# Reshaping a minibinder against a Roseburia NusG-like protein

The starting design is an 88-residue helical minibinder that lays its first two helices against the NusG-like N-terminal domain-containing protein of Roseburia intestinalis.

Target: MEQSLVWYPVQSNEERAYIVKNKWQLKKFNRIFGCEAFIYPALYVNFFGEFTPVDIKSISSYEKLGYKIIKL

Starting binder: SREKRELKRIVRYAEMQEKILKLIDEGDKSAVDIGRKYLDKFRRLVEKKDKVLAKMTNPKFKRRFKRRGKRLERLYKKLERKLERLSQ

The predicted pose of the binder on its target:
Amino acid sequence: MEQSLVWYPVQSNEERAYIVKNKWQLKKFNRIFGCEAFIYPALYVNFFGEFTPVDIKSISSYEKLGYKIIKL
Amino acid sequence: SREKRELKRIVRYAEMQEKILKLIDEGDKSAVDIGRKYLDKFRRLVEKKDKVLAKMTNPKFKRRFKRRGKRLERLYKKLERKLERLSQ
């Protein structure tokens, strides 16, 4: 896993997380980041170059970690 | 440079571990779930740090990386223990 550079294309090493609530937002997310994500609703968290889908209820905790939460 | 990027990465990983631990200590229940979700990633980073260090040639970056790697490992063990106790 650590020698695998990316499961998804890396766009930034900034702490950013993206709200994906529906099919249209998922399509936009995949187009922007070159991903093949399939889970919604979800918060897509950029953890040092890898996007991980997590429960949207976790938004405030990621904000406390310094994440910028972005609506698509 | 590649070695500078590796040093920046290990510093940021340790900072993230520290933030997660702080939130867990403050009773943030979502931080516990976050810690559990990323624990395996932190473990793999700790396991690979010595291989990264062995490939470094700049003595200044190598020394700083070694120091940060020890911190990363200590924070990982603390996180692992804390999450284990919370699952009981």

Binder residues M16, I20, L23, I34, Y38 and F42 cover a hydrophobic patch formed by target F47, Y62 and L65, while R12 and Y13 meet target F48. Salt bridges line the rim. Residues below are the binder's unless marked as the target's.

All structures and outcomes here are computed, not measured. Each round makes swaps in the incumbent, the best design so far.

## Round 1: K19Y/K37S/L45E

Problem: True or false: compared with the incumbent, K19Y/K37S/L45E changes predicted binding very little.

Solution: False; it deteriorates sharply, and no reliable pose emerges. In the incumbent, K19 hydrogen-bonds to the backbone of target L65, K37 rests against target T52 and V54, and L45 has no steady partner. No single swap can be blamed.

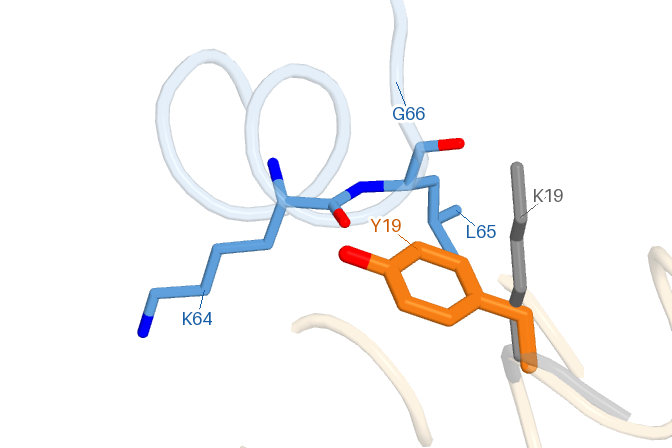
K19Y, overlaid on the earlier pose near target L65, with the old side chain gray, the new orange and target residues blue. The close-ups each come from a single predicted structure, whose polar contacts are dashed; the text goes by what most predictions agree on, which may be fewer bonds.

## Round 2: K8R/R9K/Y38F

Problem: What happens to predicted binding with K8R/R9K/Y38F?

Solution: It likely stays put, and the incumbent remains. R8 grazes target N13, and K9 stays unengaged. F38 keeps target F47 but loses the contact and hydrogen bond with target Y62, suggesting that the hydroxyl is dispensable.

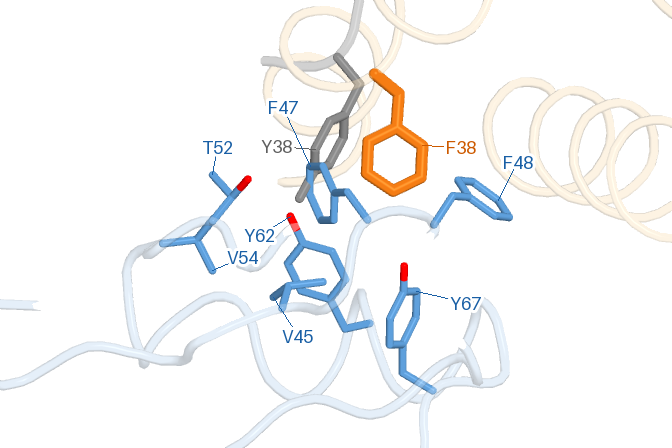
Y38F beside target F47 and Y62.

## Round 3: K19T/Y38H

Problem: Is K19T/Y38H expected to keep, gain or lose binding?

Solution: Likely to keep it, so nothing is adopted. T19 still touches target L65, without the hydrogen bond. H38 preserves the tyrosine's contacts and adds target T52. As the pose shifts, R44 replaces K41 in pairing with target E50, so gains and losses may cancel.

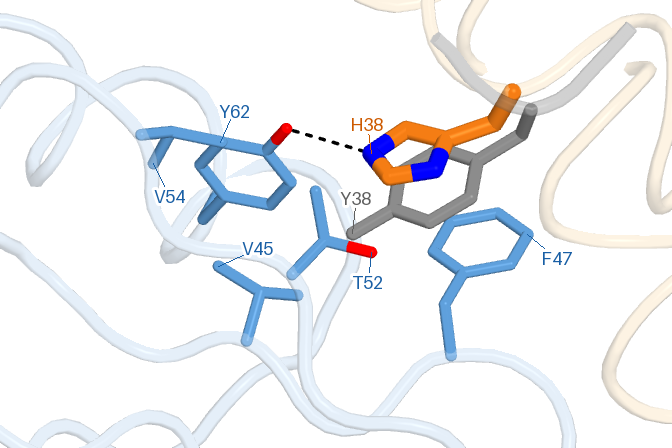
Y38H among target F47, T52 and Y62.

## Round 4: K8N/Y38H/R68Q

Problem: Would K8N/Y38H/R68Q be worth keeping for binding?

Solution: Yes, predicted binding improves, and this becomes the incumbent. H38 again adds target T52 while hydrogen-bonding to target Y62, and the shifted pose pairs R44 with target E50. Positions 8 and 68 have no steady contacts before or after. Since Y38H also appears in a neutral round, it cannot claim sole credit.

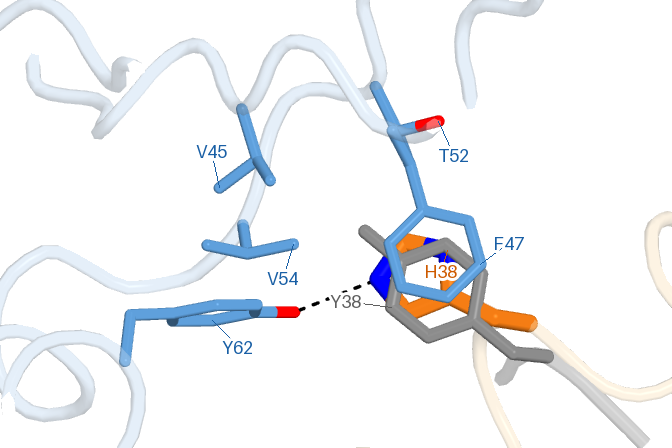
Y38H with target V45, F47, T52 and Y62.

## Round 5: M16A/Q17L

Problem: True or false: M16A/Q17L leaves predicted binding nearly unchanged.

Solution: False; it falls steeply. M16 spans target E15, F47 and L65, whereas A16 only brushes target L65, and the pose moves. Position 17 has no steady contact either way, so a hollow left by the methionine is the likelier cause.

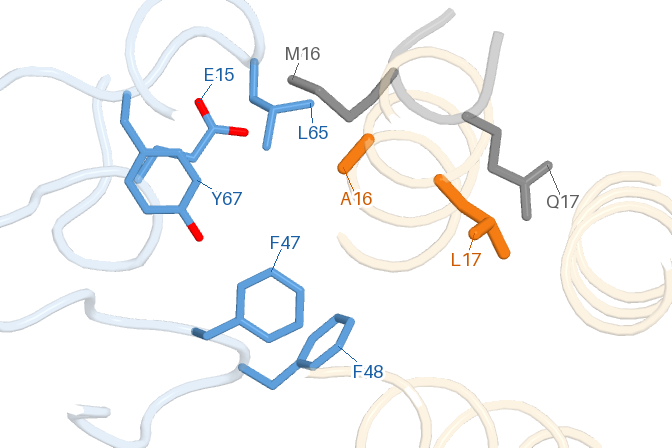
M16A/Q17L near target E15, F47 and L65.

## Round 6: H38I/F42V

Problem: How does predicted binding respond to H38I/F42V?

Solution: It likely plunges, with no trustworthy pose. H38 and F42 both meet target F47 in the incumbent, and F42 also reaches target F48. Short, branched side chains may cover these aromatics less well than flat rings do.

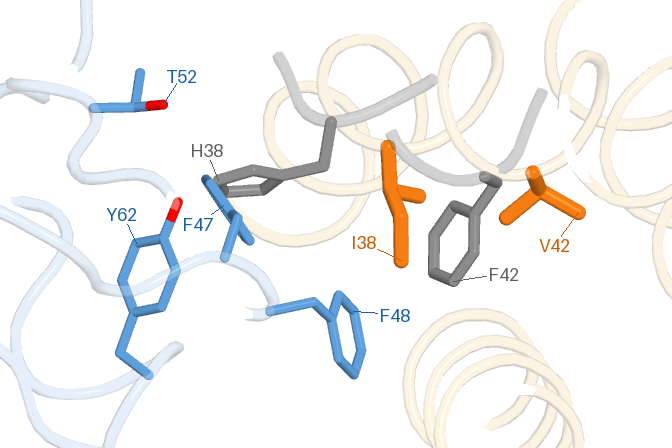
H38I/F42V near target F47, F48 and Y62.

## Round 7: K19R/K41E

Problem: Should we expect K19R/K41E to keep, gain or lose binding?

Solution: Likely to lose binding. R19 trades side-chain contact for a hydrogen bond to the backbone of target L65. K41 forms a salt bridge with target E50 and a hydrogen bond to the backbone of target F48; E41 forfeits both and sets negative charge beside that glutamate, plausibly causing repulsion.

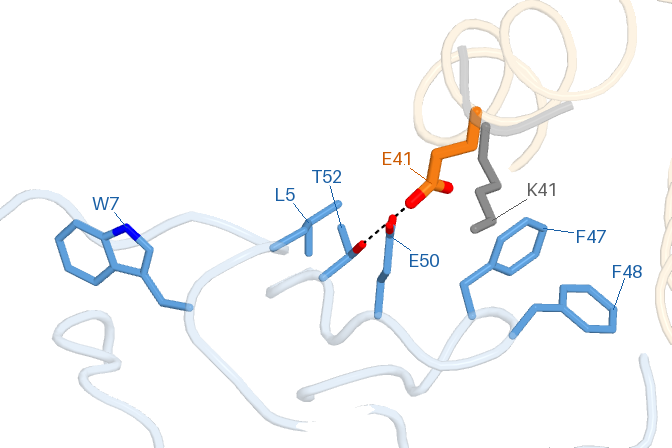
K41E beside target F47, F48 and E50.

## Round 8: I20M/D28N/K37F

Problem: If I20M/D28N/K37F were adopted, would binding benefit?

Solution: No, predicted binding declines severely, and the pose is uncertain. The swaps disturb I20 against target L65, K37 against target T52 and V54, and loop residue D28, whose salt bridge with target K64 a neutral asparagine cannot reproduce.

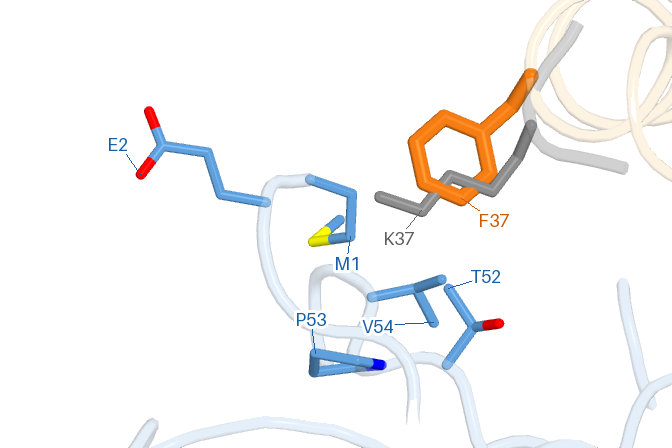
K37F near target T52 and V54.

## Round 9: M16F/K37Y/F42M

Problem: True or false: M16F/K37Y/F42M makes little difference to predicted binding.

Solution: False; it deteriorates. In a shifted pose, F16 exchanges target E15 for F48, and M42 loses target F48. Y37 leaves target T52 and hydrogen-bonds to the backbone of target D55. The new contacts apparently fail to repay the disruption.

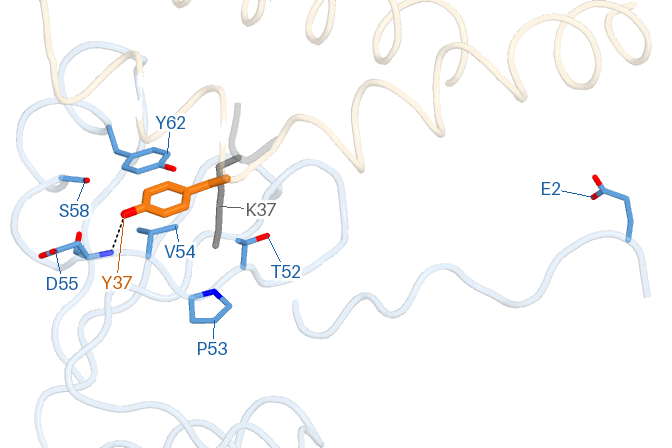
K37Y near target T52, V54 and D55.

## Round 10: Y13D/L23Y/F42N

Problem: What becomes of predicted binding with Y13D/L23Y/F42N?

Solution: It likely drops steeply, leaving no dependable pose. Y13 and F42 both contact target F48, and small polar replacements probably suit that greasy ring poorly. L23Y also adds bulk where leucine meets target L65.

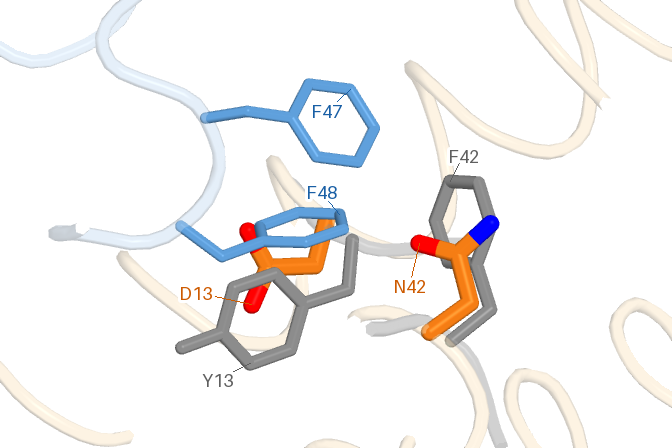
Y13D/F42N near target F47 and F48.

## Round 11: K19R/I34R

Problem: Is K19R/I34R predicted to keep, gain or lose binding?

Solution: Likely to lose a great deal, with no convincing pose. I34 nestles against target S61, Y62 and L65, where a long, charged arginine may be hard to bury. K19R, beside target L65, retains a pose in round 7, making I34R the stronger suspect.

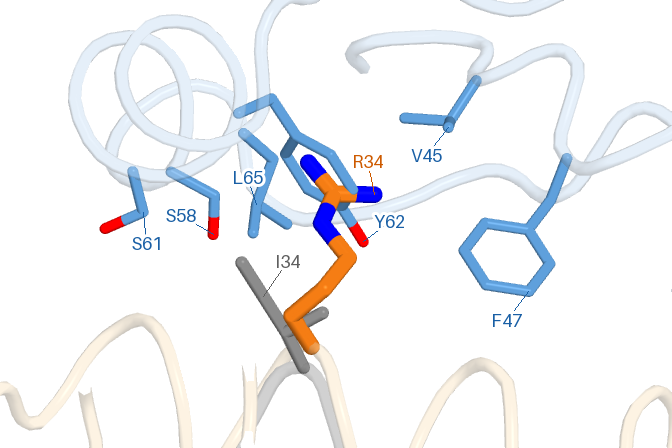
I34R, overlaid on the earlier pose near target S61, Y62 and L65.

## Round 12: K19L/K37R/F42Y

Problem: Would K19L/K37R/F42Y be worth adopting for binding?

Solution: No, predicted binding collapses, and the pose is unresolved. K19L removes a charge near target L65, K37R broadens the tip near target V54, and F42Y adds a hydroxyl near target F47 and F48. The incumbent's contacts don't explain so large a loss.

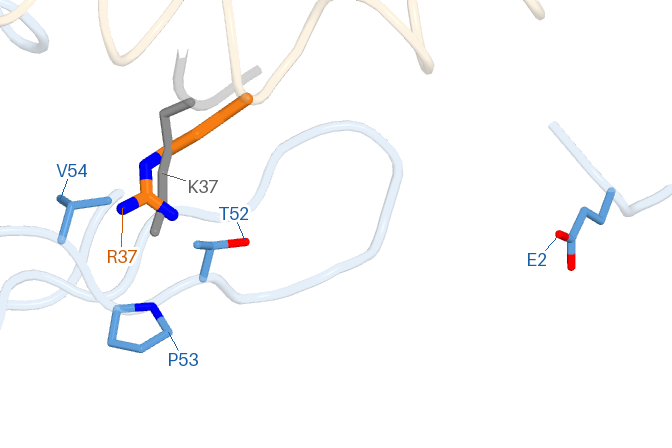
K37R near target T52 and V54.

## Round 13: Y13W/H38M

Problem: True or false: Y13W/H38M hardly alters predicted binding.

Solution: False; it deteriorates greatly. W13 keeps target F48 and adds target W7. M38 gains target F48 but abandons target T52 and Y62, while M16 and F42 both lose target F47. Loosening around that central ring may explain the decline.

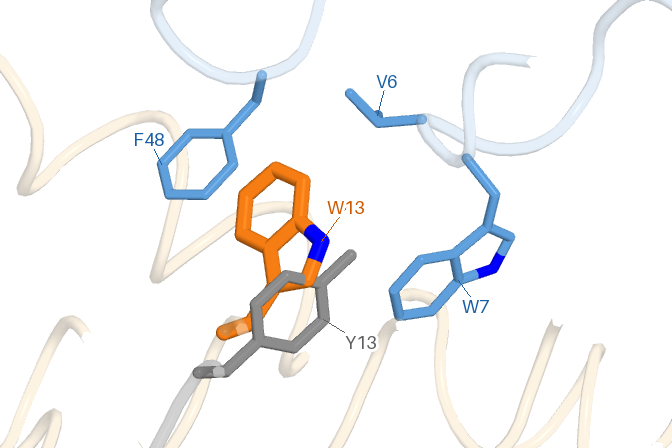
Y13W beside target W7 and F48.

## Round 14: K19E/K37E

Problem: What happens to predicted binding with K19E/K37E?

Solution: It likely goes down. E19 still touches target L65, and E37 keeps target V54 but loses target T52. With contacts so similar, the charge reversals may matter, perhaps because target E2 lies near position 37.

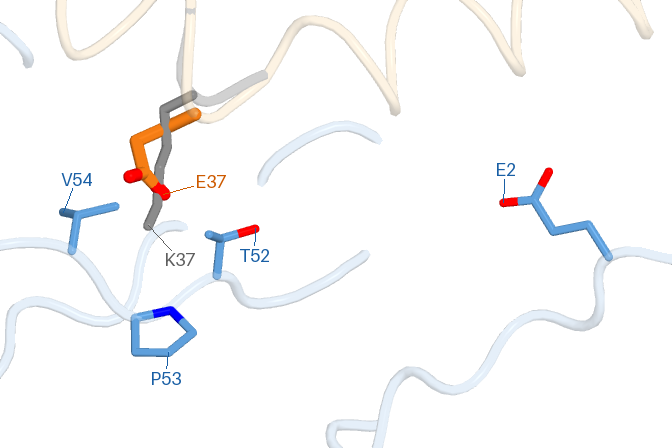
K37E near target E2, T52 and V54.

## Round 15: G35A/L45A

Problem: Do you expect G35A/L45A to keep, gain or lose binding?

Solution: Likely to gain binding, making it the incumbent. A45 touches target F48, where leucine had no steady contact. A35 stays off the target but may steady helix 2, as alanine favors helices more than glycine does. I20 gains target F47 and Y13 gains target E14, though the salt bridges of R12 and K41 lapse. Neither swap is tested alone.

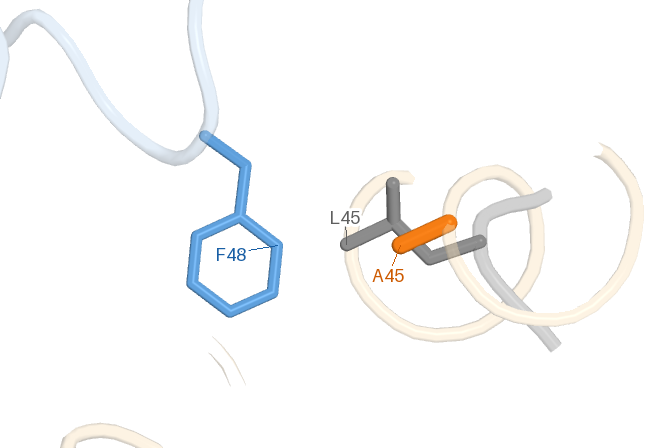
L45A beside target F48.

## Round 16: Q17L

Problem: If Q17L were adopted, would it be worth keeping for binding?

Solution: Yes, predicted binding improves, giving a new incumbent. Q17 skims target F48, while L17 has no steady contact, so the benefit seems indirect, perhaps through helix packing. The pose shifts: R9 and R12 settle against target F48, and R9 hydrogen-bonds to its backbone as Y13 gives up hydrogen bonds. This strengthens the case against M16A in round 5.

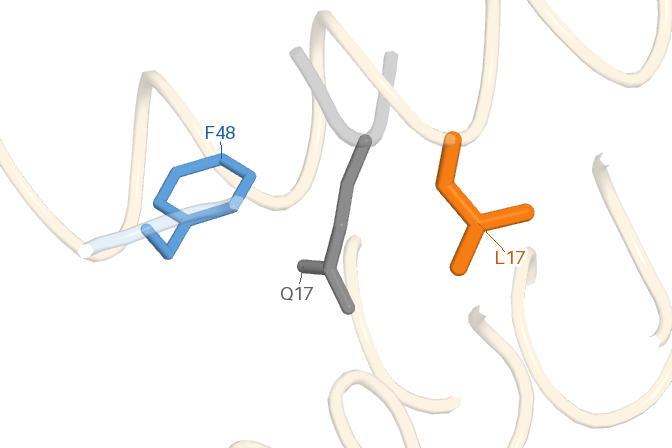
Q17L near target F48.

## Round 17: I34H/F42Y/R44H

Problem: True or false: I34H/F42Y/R44H changes predicted binding very little.

Solution: False; it worsens drastically, without a credible pose. The swaps add polarity where I34 meets target Y62 and L65 and where F42 meets target F47, and remove the arginine paired with target E50. Any could contribute.

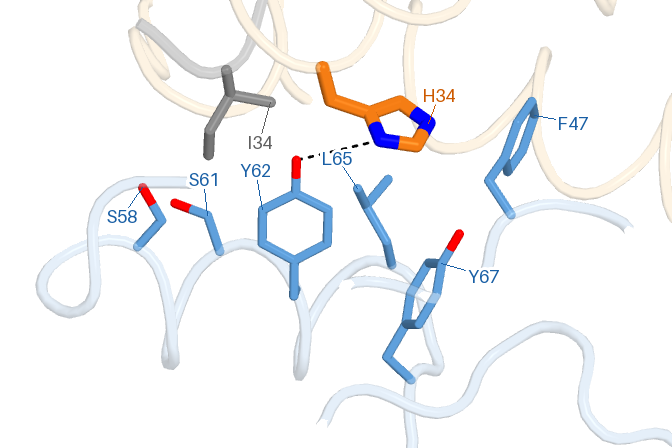
I34H near target S61, Y62 and L65.

## What this target wants

The best design comes from round 16 and carries K8N/Q17L/G35A/Y38H/L45A/R68Q. Its modelled interface is confident, and its predicted binding far exceeds the start's.

Final binder: SREKRELNRIVRYAEMLEKILKLIDEGDKSAVDIARKHLDKFRRAVEKKDKVLAKMTNPKFKRRFKRQGKRLERLYKKLERKLERLSQ

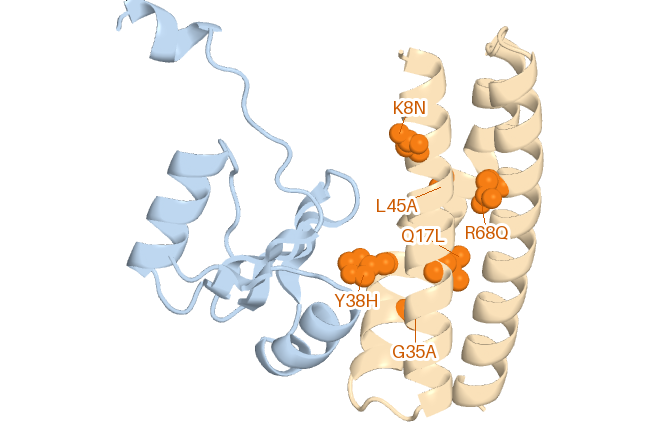
The final complex, target pale blue and binder pale orange, with side chains that differ from the start as orange spheres.

The predictions favor a hydrophobic center over target F47, F48, Y62 and L65: methionine at 16, aliphatic residues at 20, 23 and 34, tyrosine at 13 and phenylalanine at 42. Position 38 accommodates a ring, whether histidine, tyrosine or phenylalanine. Leucine at 17 and the alanine pair at 35 and 45 help with little direct contact.

At the rim, they favor complementary charges: R9 and R12 toward target E14 and E15, K41 and R44 toward target E50, and D28 toward target K64.

They disfavor shrinking M16, making position 34 polar, placing acid at 41, and replacing K37 or F42. These warnings all come from combined swaps, so each remains an inference.